# Binder design against a Burkholderia territorii FAD-binding protein

The target is the FAD-binding FR-type domain-containing protein of Burkholderia territorii, or possibly one domain of it.

Target sequence: MHARYEFIVRAWEALGPHIRRARLQPVGAAWPAFAAGQYLKVRGEDGRAACFSIASAPGSDTIELHIEAQAGSMTAPLLAQRHRDGLPIAVEMPFGACTLSGTRGPVLFVAGHSGFAQAKSLLDQLCIDAHASSAALLWSADADYEHANADALRRYTERLDFRYRSIRPDAPPEARSAALSEVLRQFQRDTPTGTVVVSGSRELTQAVLRHGLTVKSDMLPG

Starting minibinder: MKYGDYEVIELKSKSGKNKIFQIKYTGNPYSSALVYLKGKSKKKSTEKEIEEAIKIFEKEYPELVK

A model of the two together, with the target as the first chain:
Amino acid sequence: MHARYEFIVRAWEALGPHIRRARLQPVGAAWPAFAAGQYLKVRGEDGRAACFSIASAPGSDTIELHIEAQAGSMTAPLLAQRHRDGLPIAVEMPFGACTLSGTRGPVLFVAGHSGFAQAKSLLDQLCIDAHASSAALLWSADADYEHANADALRRYTERLDFRYRSIRPDAPPEARSAALSEVLRQFQRDTPTGTVVVSGSRELTQAVLRHGLTVKSDMLPG
Amino acid sequence: MKYGDYEVIELKSKSGKNKIFQIKYTGNPYSSALVYLKGKSKKKSTEKEIEEAIKIFEKEYPELVK
């Protein structure tokens, strides 16, 4: 079940020209409970809410969000203002069922751009767990956003049995499709009982489903 | 940085346990992968270390070198 909370935007940082990182701290002493892979809603002054994956694991000293800040975004200016003024934001959390619950064996993460936030939360959780874990990531990201997360990618290579492959979002459609197919077929050969977590569009989720693998995604029913 | 037909970016690590390289073949400019060399120092990588990283990339990701 979710509840309403107030957070201070402790930090507001660029991850690229069109994406920001917010680091949130609760106004009160207690950290709201959530599971890795879940998301929250930021409520604006107009009463509308926007959904953001939590890009950190439970037990971290921050709740991290990755916020697309293209022209027309209402959430990015709001968070920037609240950070500048030291004023709280209203948050509802947690939401989502795309977690590691019931997941056995190696995990392949397929992330589309800012969908990496969800994958990051889950990968961070795998690094915290006491057991050796095998994971892989295919991430479709701009070079600046990828580089801004180099520390996270480094942690995964140091703490997990981790394989990483990127594909640029502006690659030709056939190159993107080939990269996806190559990564999925390799994963299926290596770990036939493994799980694919898709953090991206419904279209990306459906493309992965067509390969006959076990899939978790917020874009699936249930 | 270009090294022959490859673009190589070293990802700096404070731990110093591994040197981590992001490598892309220039003939496949949209894809890259990470490779790492165990037990290396935090010092700037030598050309021999970069050559070793490229060999690992070619072995582990032959589909990217086409």

All structures and binding changes here are computed, and none has been confirmed by measurement.

## The binder's fourth strand

The first variant has glutamate in place of the binder's Ser31, and its predicted affinity goes up. Serine only grazes the target's Arg165, Ser166 and Ile167, whereas glutamate forms a salt bridge with Arg165 and rests against Ile167. The added reach and complementary charge probably explain the gain, and this variant becomes the current lead.

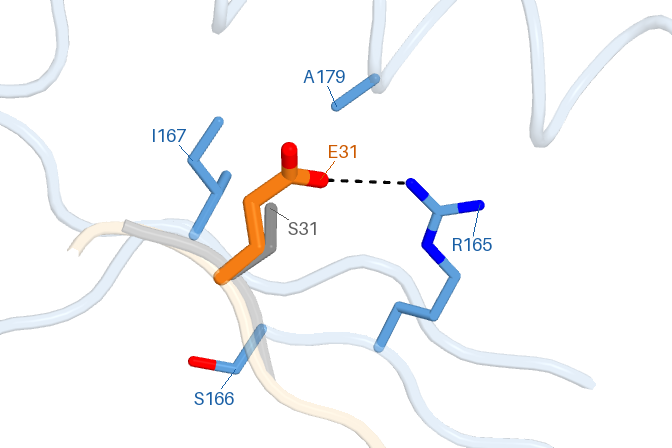
Glutamate in place of Ser31 near Arg165, Ser166 and Ile167, with the old side chain gray, the new one orange and target residues blue. Here and below, any dashes link polar atoms that lie close in one sampled model; some don't hold up in repeat predictions, and the text doesn't count them.

With glutamine in place of Leu34, the binder is predicted to bind far worse than the current lead. Leucine lies against the target's Tyr164, and their backbones are hydrogen-bonded. The variant cannot be placed reliably, so its contacts are unknown, but a polar amide may be a poor substitute for this hydrophobic contact.

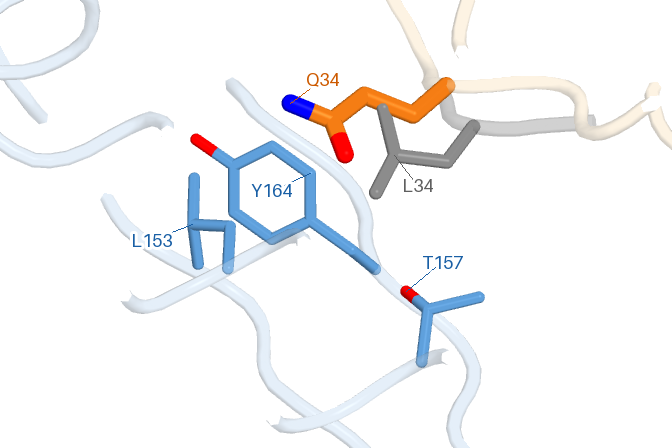
Glutamine in place of Leu34, with target Leu153, Thr157 and Tyr164.

For tyrosine in place of Glu31, computed binding is lower. The ring leans on the target's Ala179 and hydrogen-bonds to its backbone, but the Arg165 salt bridge and Ile167 contact disappear. The whole binder shifts, giving up hydrogen bonds to the target's Arg154 and Glu158 for others to His147 and Asp151. Glu31 stays.

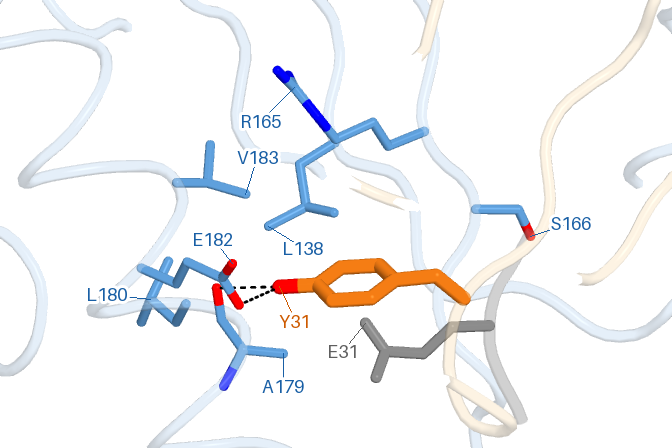
Tyrosine in place of Glu31, with target residues including Arg165, Ala179 and Glu182.

## The binder's C-terminal loop

According to the structural model, aspartate in place of Leu64 sharply decreases binding. Leucine only brushes the target's Arg165, and the variant yields no trustworthy complex, so contacts cannot explain the loss. The new charge might disturb the binder's own packing or repel the target's Glu182.

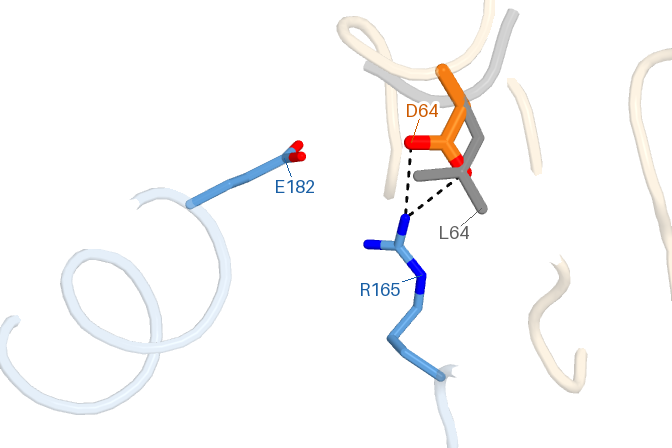
Aspartate in place of Leu64, with target Arg165 and Glu182.

With isoleucine in place of Leu64, predicted affinity stays about the same. Isoleucine sits more fully against the target's Arg165, and the binder's Ser32 gains a hydrogen bond to the target's Ser166, without evident benefit. The position seems to accept either hydrophobic residue, and leucine is retained.

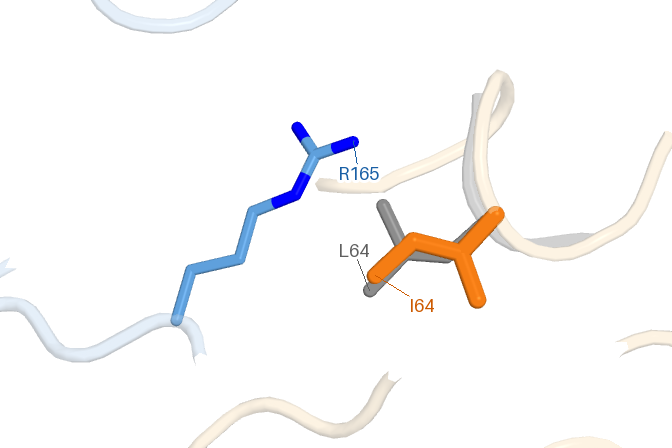
Isoleucine in place of Leu64, with target Arg165.

## Around the target's Glu146 and Arg168

Next to the current lead, the variant with lysine in place of Ser32 is expected to bind worse. Like serine, lysine pairs its backbone with the target's Ser166, and it adds a salt bridge to Glu146. The contacts show no reason for the decline, though a long side chain may fit poorly here.

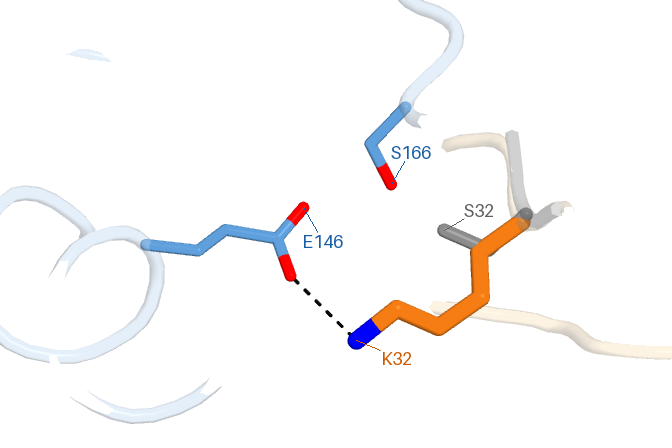
Lysine in place of Ser32, with target Glu146 and Ser166.

For arginine in place of Lys24, on the binder's third strand, modelled binding is higher. Both residues put a positive charge near the target's Arg168, which is ordinarily unfavorable. The only new contact is a hydrogen bond from the binder's Ser32 to the target's Ser166, but that also appears with Ile64 to no advantage, so the cause is unclear. Arg24 joins Glu31 in the current lead.

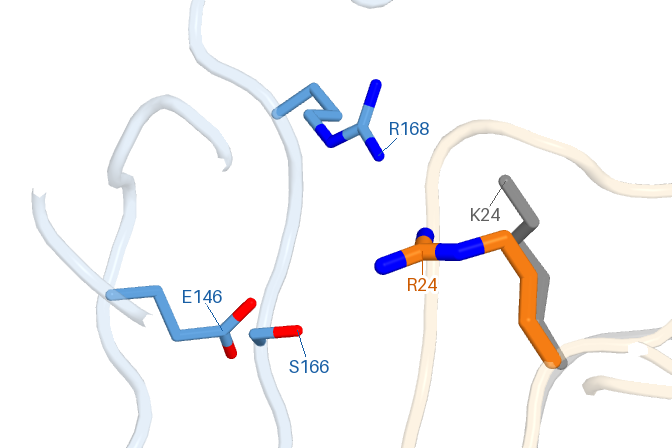
Arginine in place of Lys24, with target Glu146, Ser166 and Arg168.

## The binder's helix

In the model, aspartate in place of Glu60 decreases binding. Glutamate just reaches the target's Arg163, while the shorter aspartate makes no lasting contact. Losing that weak attraction could matter, as could aspartate's lower tendency to form a helix. Glu60 is kept.

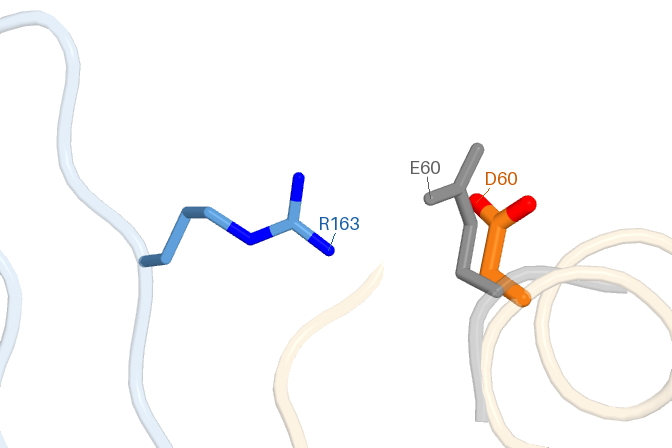
Aspartate in place of Glu60, with target Arg163.

## The target's Arg154, Thr157 and Glu158

Predicted affinity drops steeply with tyrosine in place of Lys14, in a binder loop. Lysine lies along the target's Arg154 despite their like charges, and its backbone hydrogen-bonds to Glu158. Tyrosine keeps the Arg154 contact and removes the repulsion, but the backbone bond is lost. The ring may move the loop, although that alone hardly explains so large a fall.

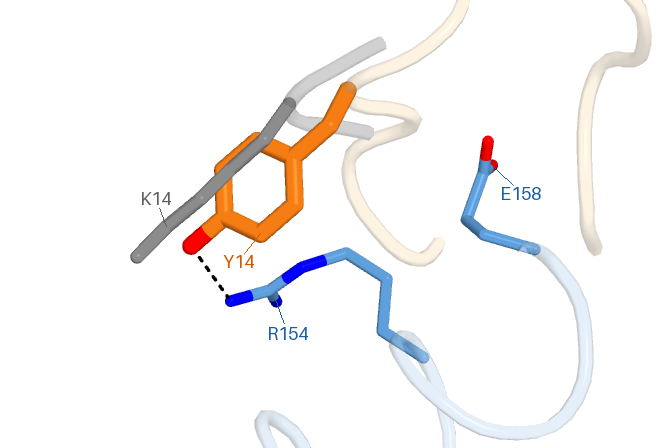
Tyrosine in place of Lys14, with target Arg154 and Glu158.

The variant with lysine in place of Tyr36, on the fourth strand, is predicted to bind far better than the current lead. Both side chains rest on the target's Thr157, but lysine also hydrogen-bonds to its backbone. A flexible chain ending in an amine plausibly suits a backbone carbonyl on this helix.

Other contacts rearrange and may contribute: the binder's Leu11 and Ser13 settle against the target's Arg154, Ser13 moves its hydrogen bond from Glu158 to Arg154, and the binder's Lys14 leaves that arginine. Lys36 is carried forward.

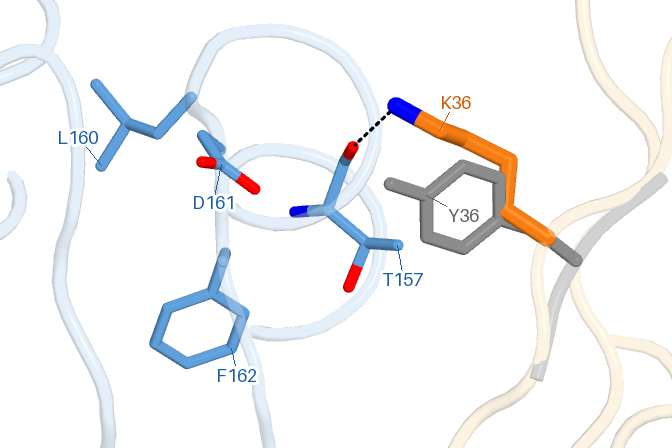
Lysine in place of Tyr36, with target Thr157, Leu160, Asp161 and Phe162.

For arginine in place of Lys17, computed binding is essentially steady. Either loop residue hydrogen-bonds to the target's Glu158 through its own backbone, which probably explains why the swap matters so little. Lys17 remains.

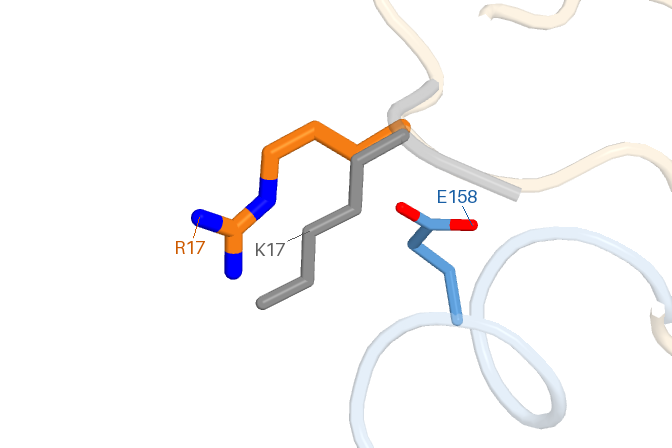
Arginine in place of Lys17, with target Glu158.

According to the structural model, serine in place of Lys36 weakens binding. Serine scarcely reaches the target's Thr157 and loses the hydrogen bond to its backbone. The binder's Lys17 and Asn18 also release the target's Glu158, and Leu11 comes off Arg154. Position 36 appears to need lysine's reach as well as a hydrogen-bond donor.

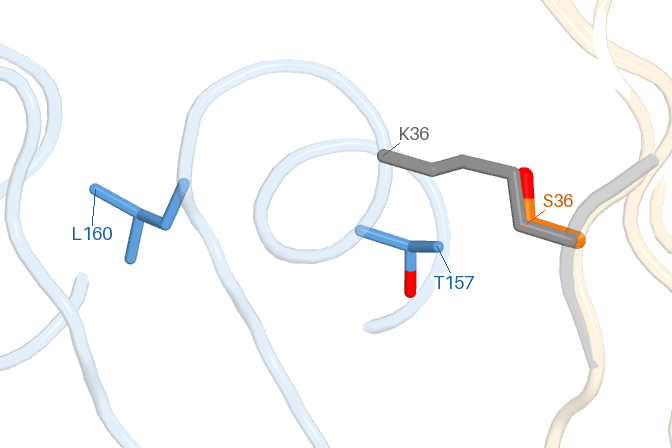
Serine in place of Lys36, with target Thr157 and Leu160.

## Along the target's Arg163 to Arg168

With glutamine in place of Ser32, predicted affinity goes down sharply. Glutamine keeps both the backbone pairing and the additional hydrogen bond with the target's Ser166. Farther away, the binder's Ser13 switches from the target's Arg154 to Glu158, and Lys17 loses its bond to Glu158. Together with the lysine variant, this suggests that longer side chains at position 32 hinder the fit.

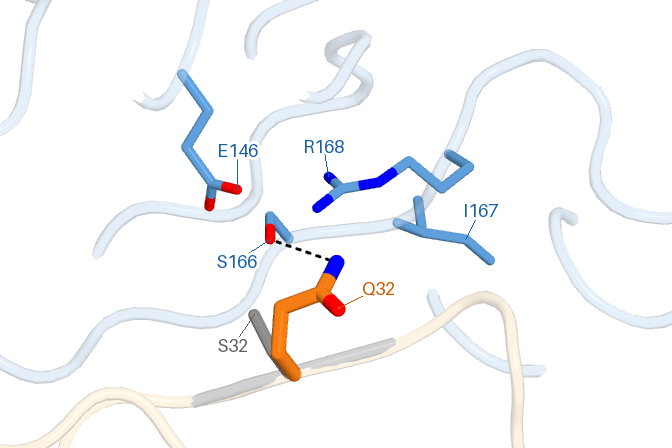
Glutamine in place of Ser32, with target Glu146, Ser166, Ile167 and Arg168.

Against the current lead, the variant with valine in place of Glu31 is expected to bind less well. Valine only skims the target's Arg165, Ser166 and Ala179, forfeiting the salt bridge and the Ile167 contact, and several contacts with Arg154 and Glu158 also go. Serine, tyrosine and valine all trail glutamate, which points to its charge as the useful feature.

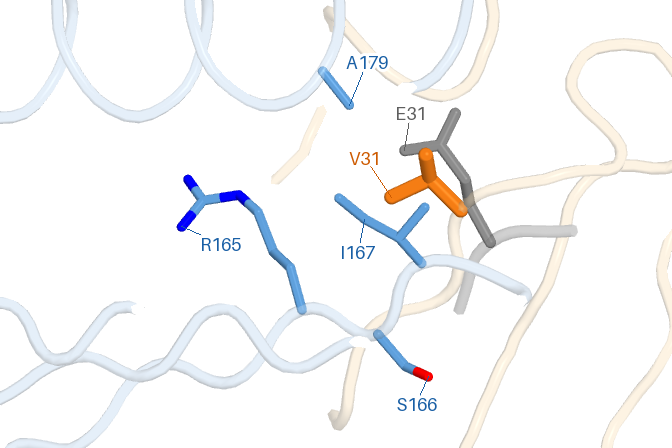
Valine in place of Glu31, with target Arg165, Ser166, Ile167 and Ala179.

For glutamate in place of Tyr61, near the binder's C-terminus, modelled binding is lower. Tyrosine lies against the target's Arg165, while glutamate forms salt bridges to both Arg163 and Arg165. However, the binder's Glu63 loses its own bridge to Arg165, and Leu34 no longer pairs with the target's Tyr164 backbone. The extra acid may compete for the arginine and strain the strand pairing. Tyr61 stays.

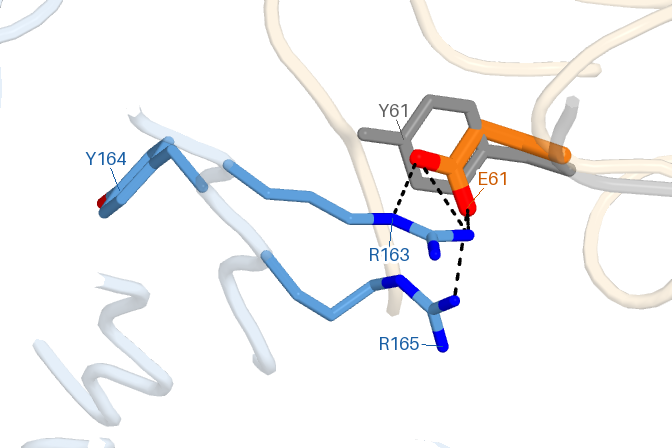
Glutamate in place of Tyr61, with target Arg163, Tyr164 and Arg165.

In the model, isoleucine in place of Arg24 leaves binding about unchanged. It removes the like charge beside the target's Arg168 and makes no consistent contact itself, while the binder's Glu60 gains a backbone hydrogen bond to Arg163. Positive charge therefore seems unnecessary at position 24, though Arg24 is retained.

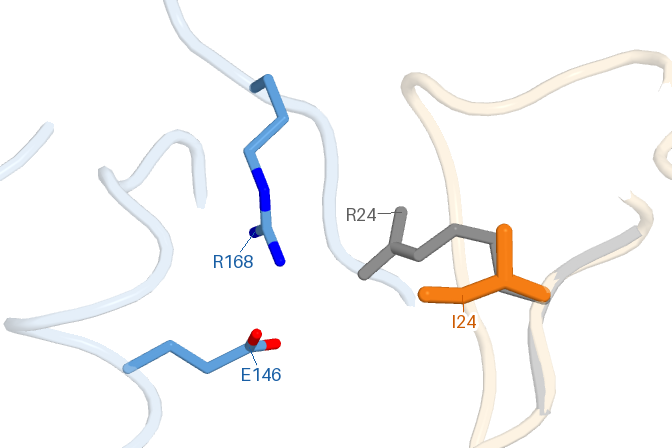
Isoleucine in place of Arg24, with target Glu146 and Arg168.

## The interface as a whole

The best design carries Glu31, Arg24 and Lys36. It is predicted to bind far better than the starting minibinder, with a confidently modelled interface.

Final minibinder: MKYGDYEVIELKSKSGKNKIFQIRYTGNPYESALVKLKGKSKKKSTEKEIEEAIKIFEKEYPELVK

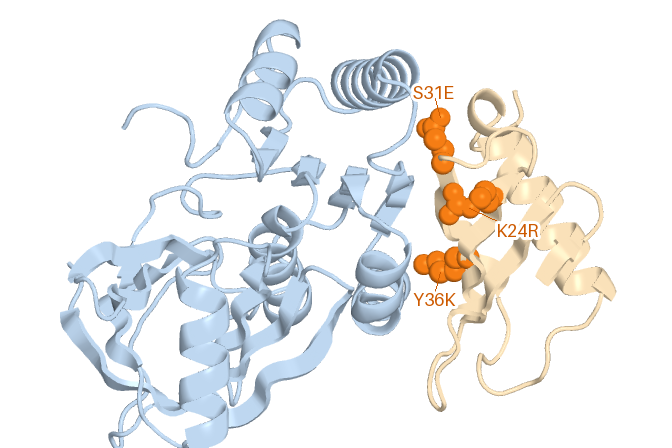
The final complex, with the target pale blue, the binder pale orange and the side chains that differ from the start as orange spheres.

The predictions favor a binder that pairs with the target's strand, joining the backbones of binder residues 30, 32 and 34 to Arg168, Ser166 and Tyr164. Along this stretch they prefer glutamate at 31 for Arg165, a small serine at 32 and hydrophobic leucine at 34.

On the target's helical surface, the largest predicted gain comes from lysine at 36 reaching the Thr157 backbone. The binder's Leu11, Ser13, Lys17, Asn18 and Ile20 cover Arg154 and Glu158, and Gln22 bonds to Glu146, though of these only position 17 has been varied.

Near the binder's C-terminus, the predictions favor glutamate at 60, tyrosine at 61 and leucine or isoleucine at 64. They argue against tyrosine at 14, long side chains at 32, glutamine at 34, and acids at 61 or 64. An extra salt bridge is not enough here: Lys32 and Glu61 both form new ones, and both lower predicted binding.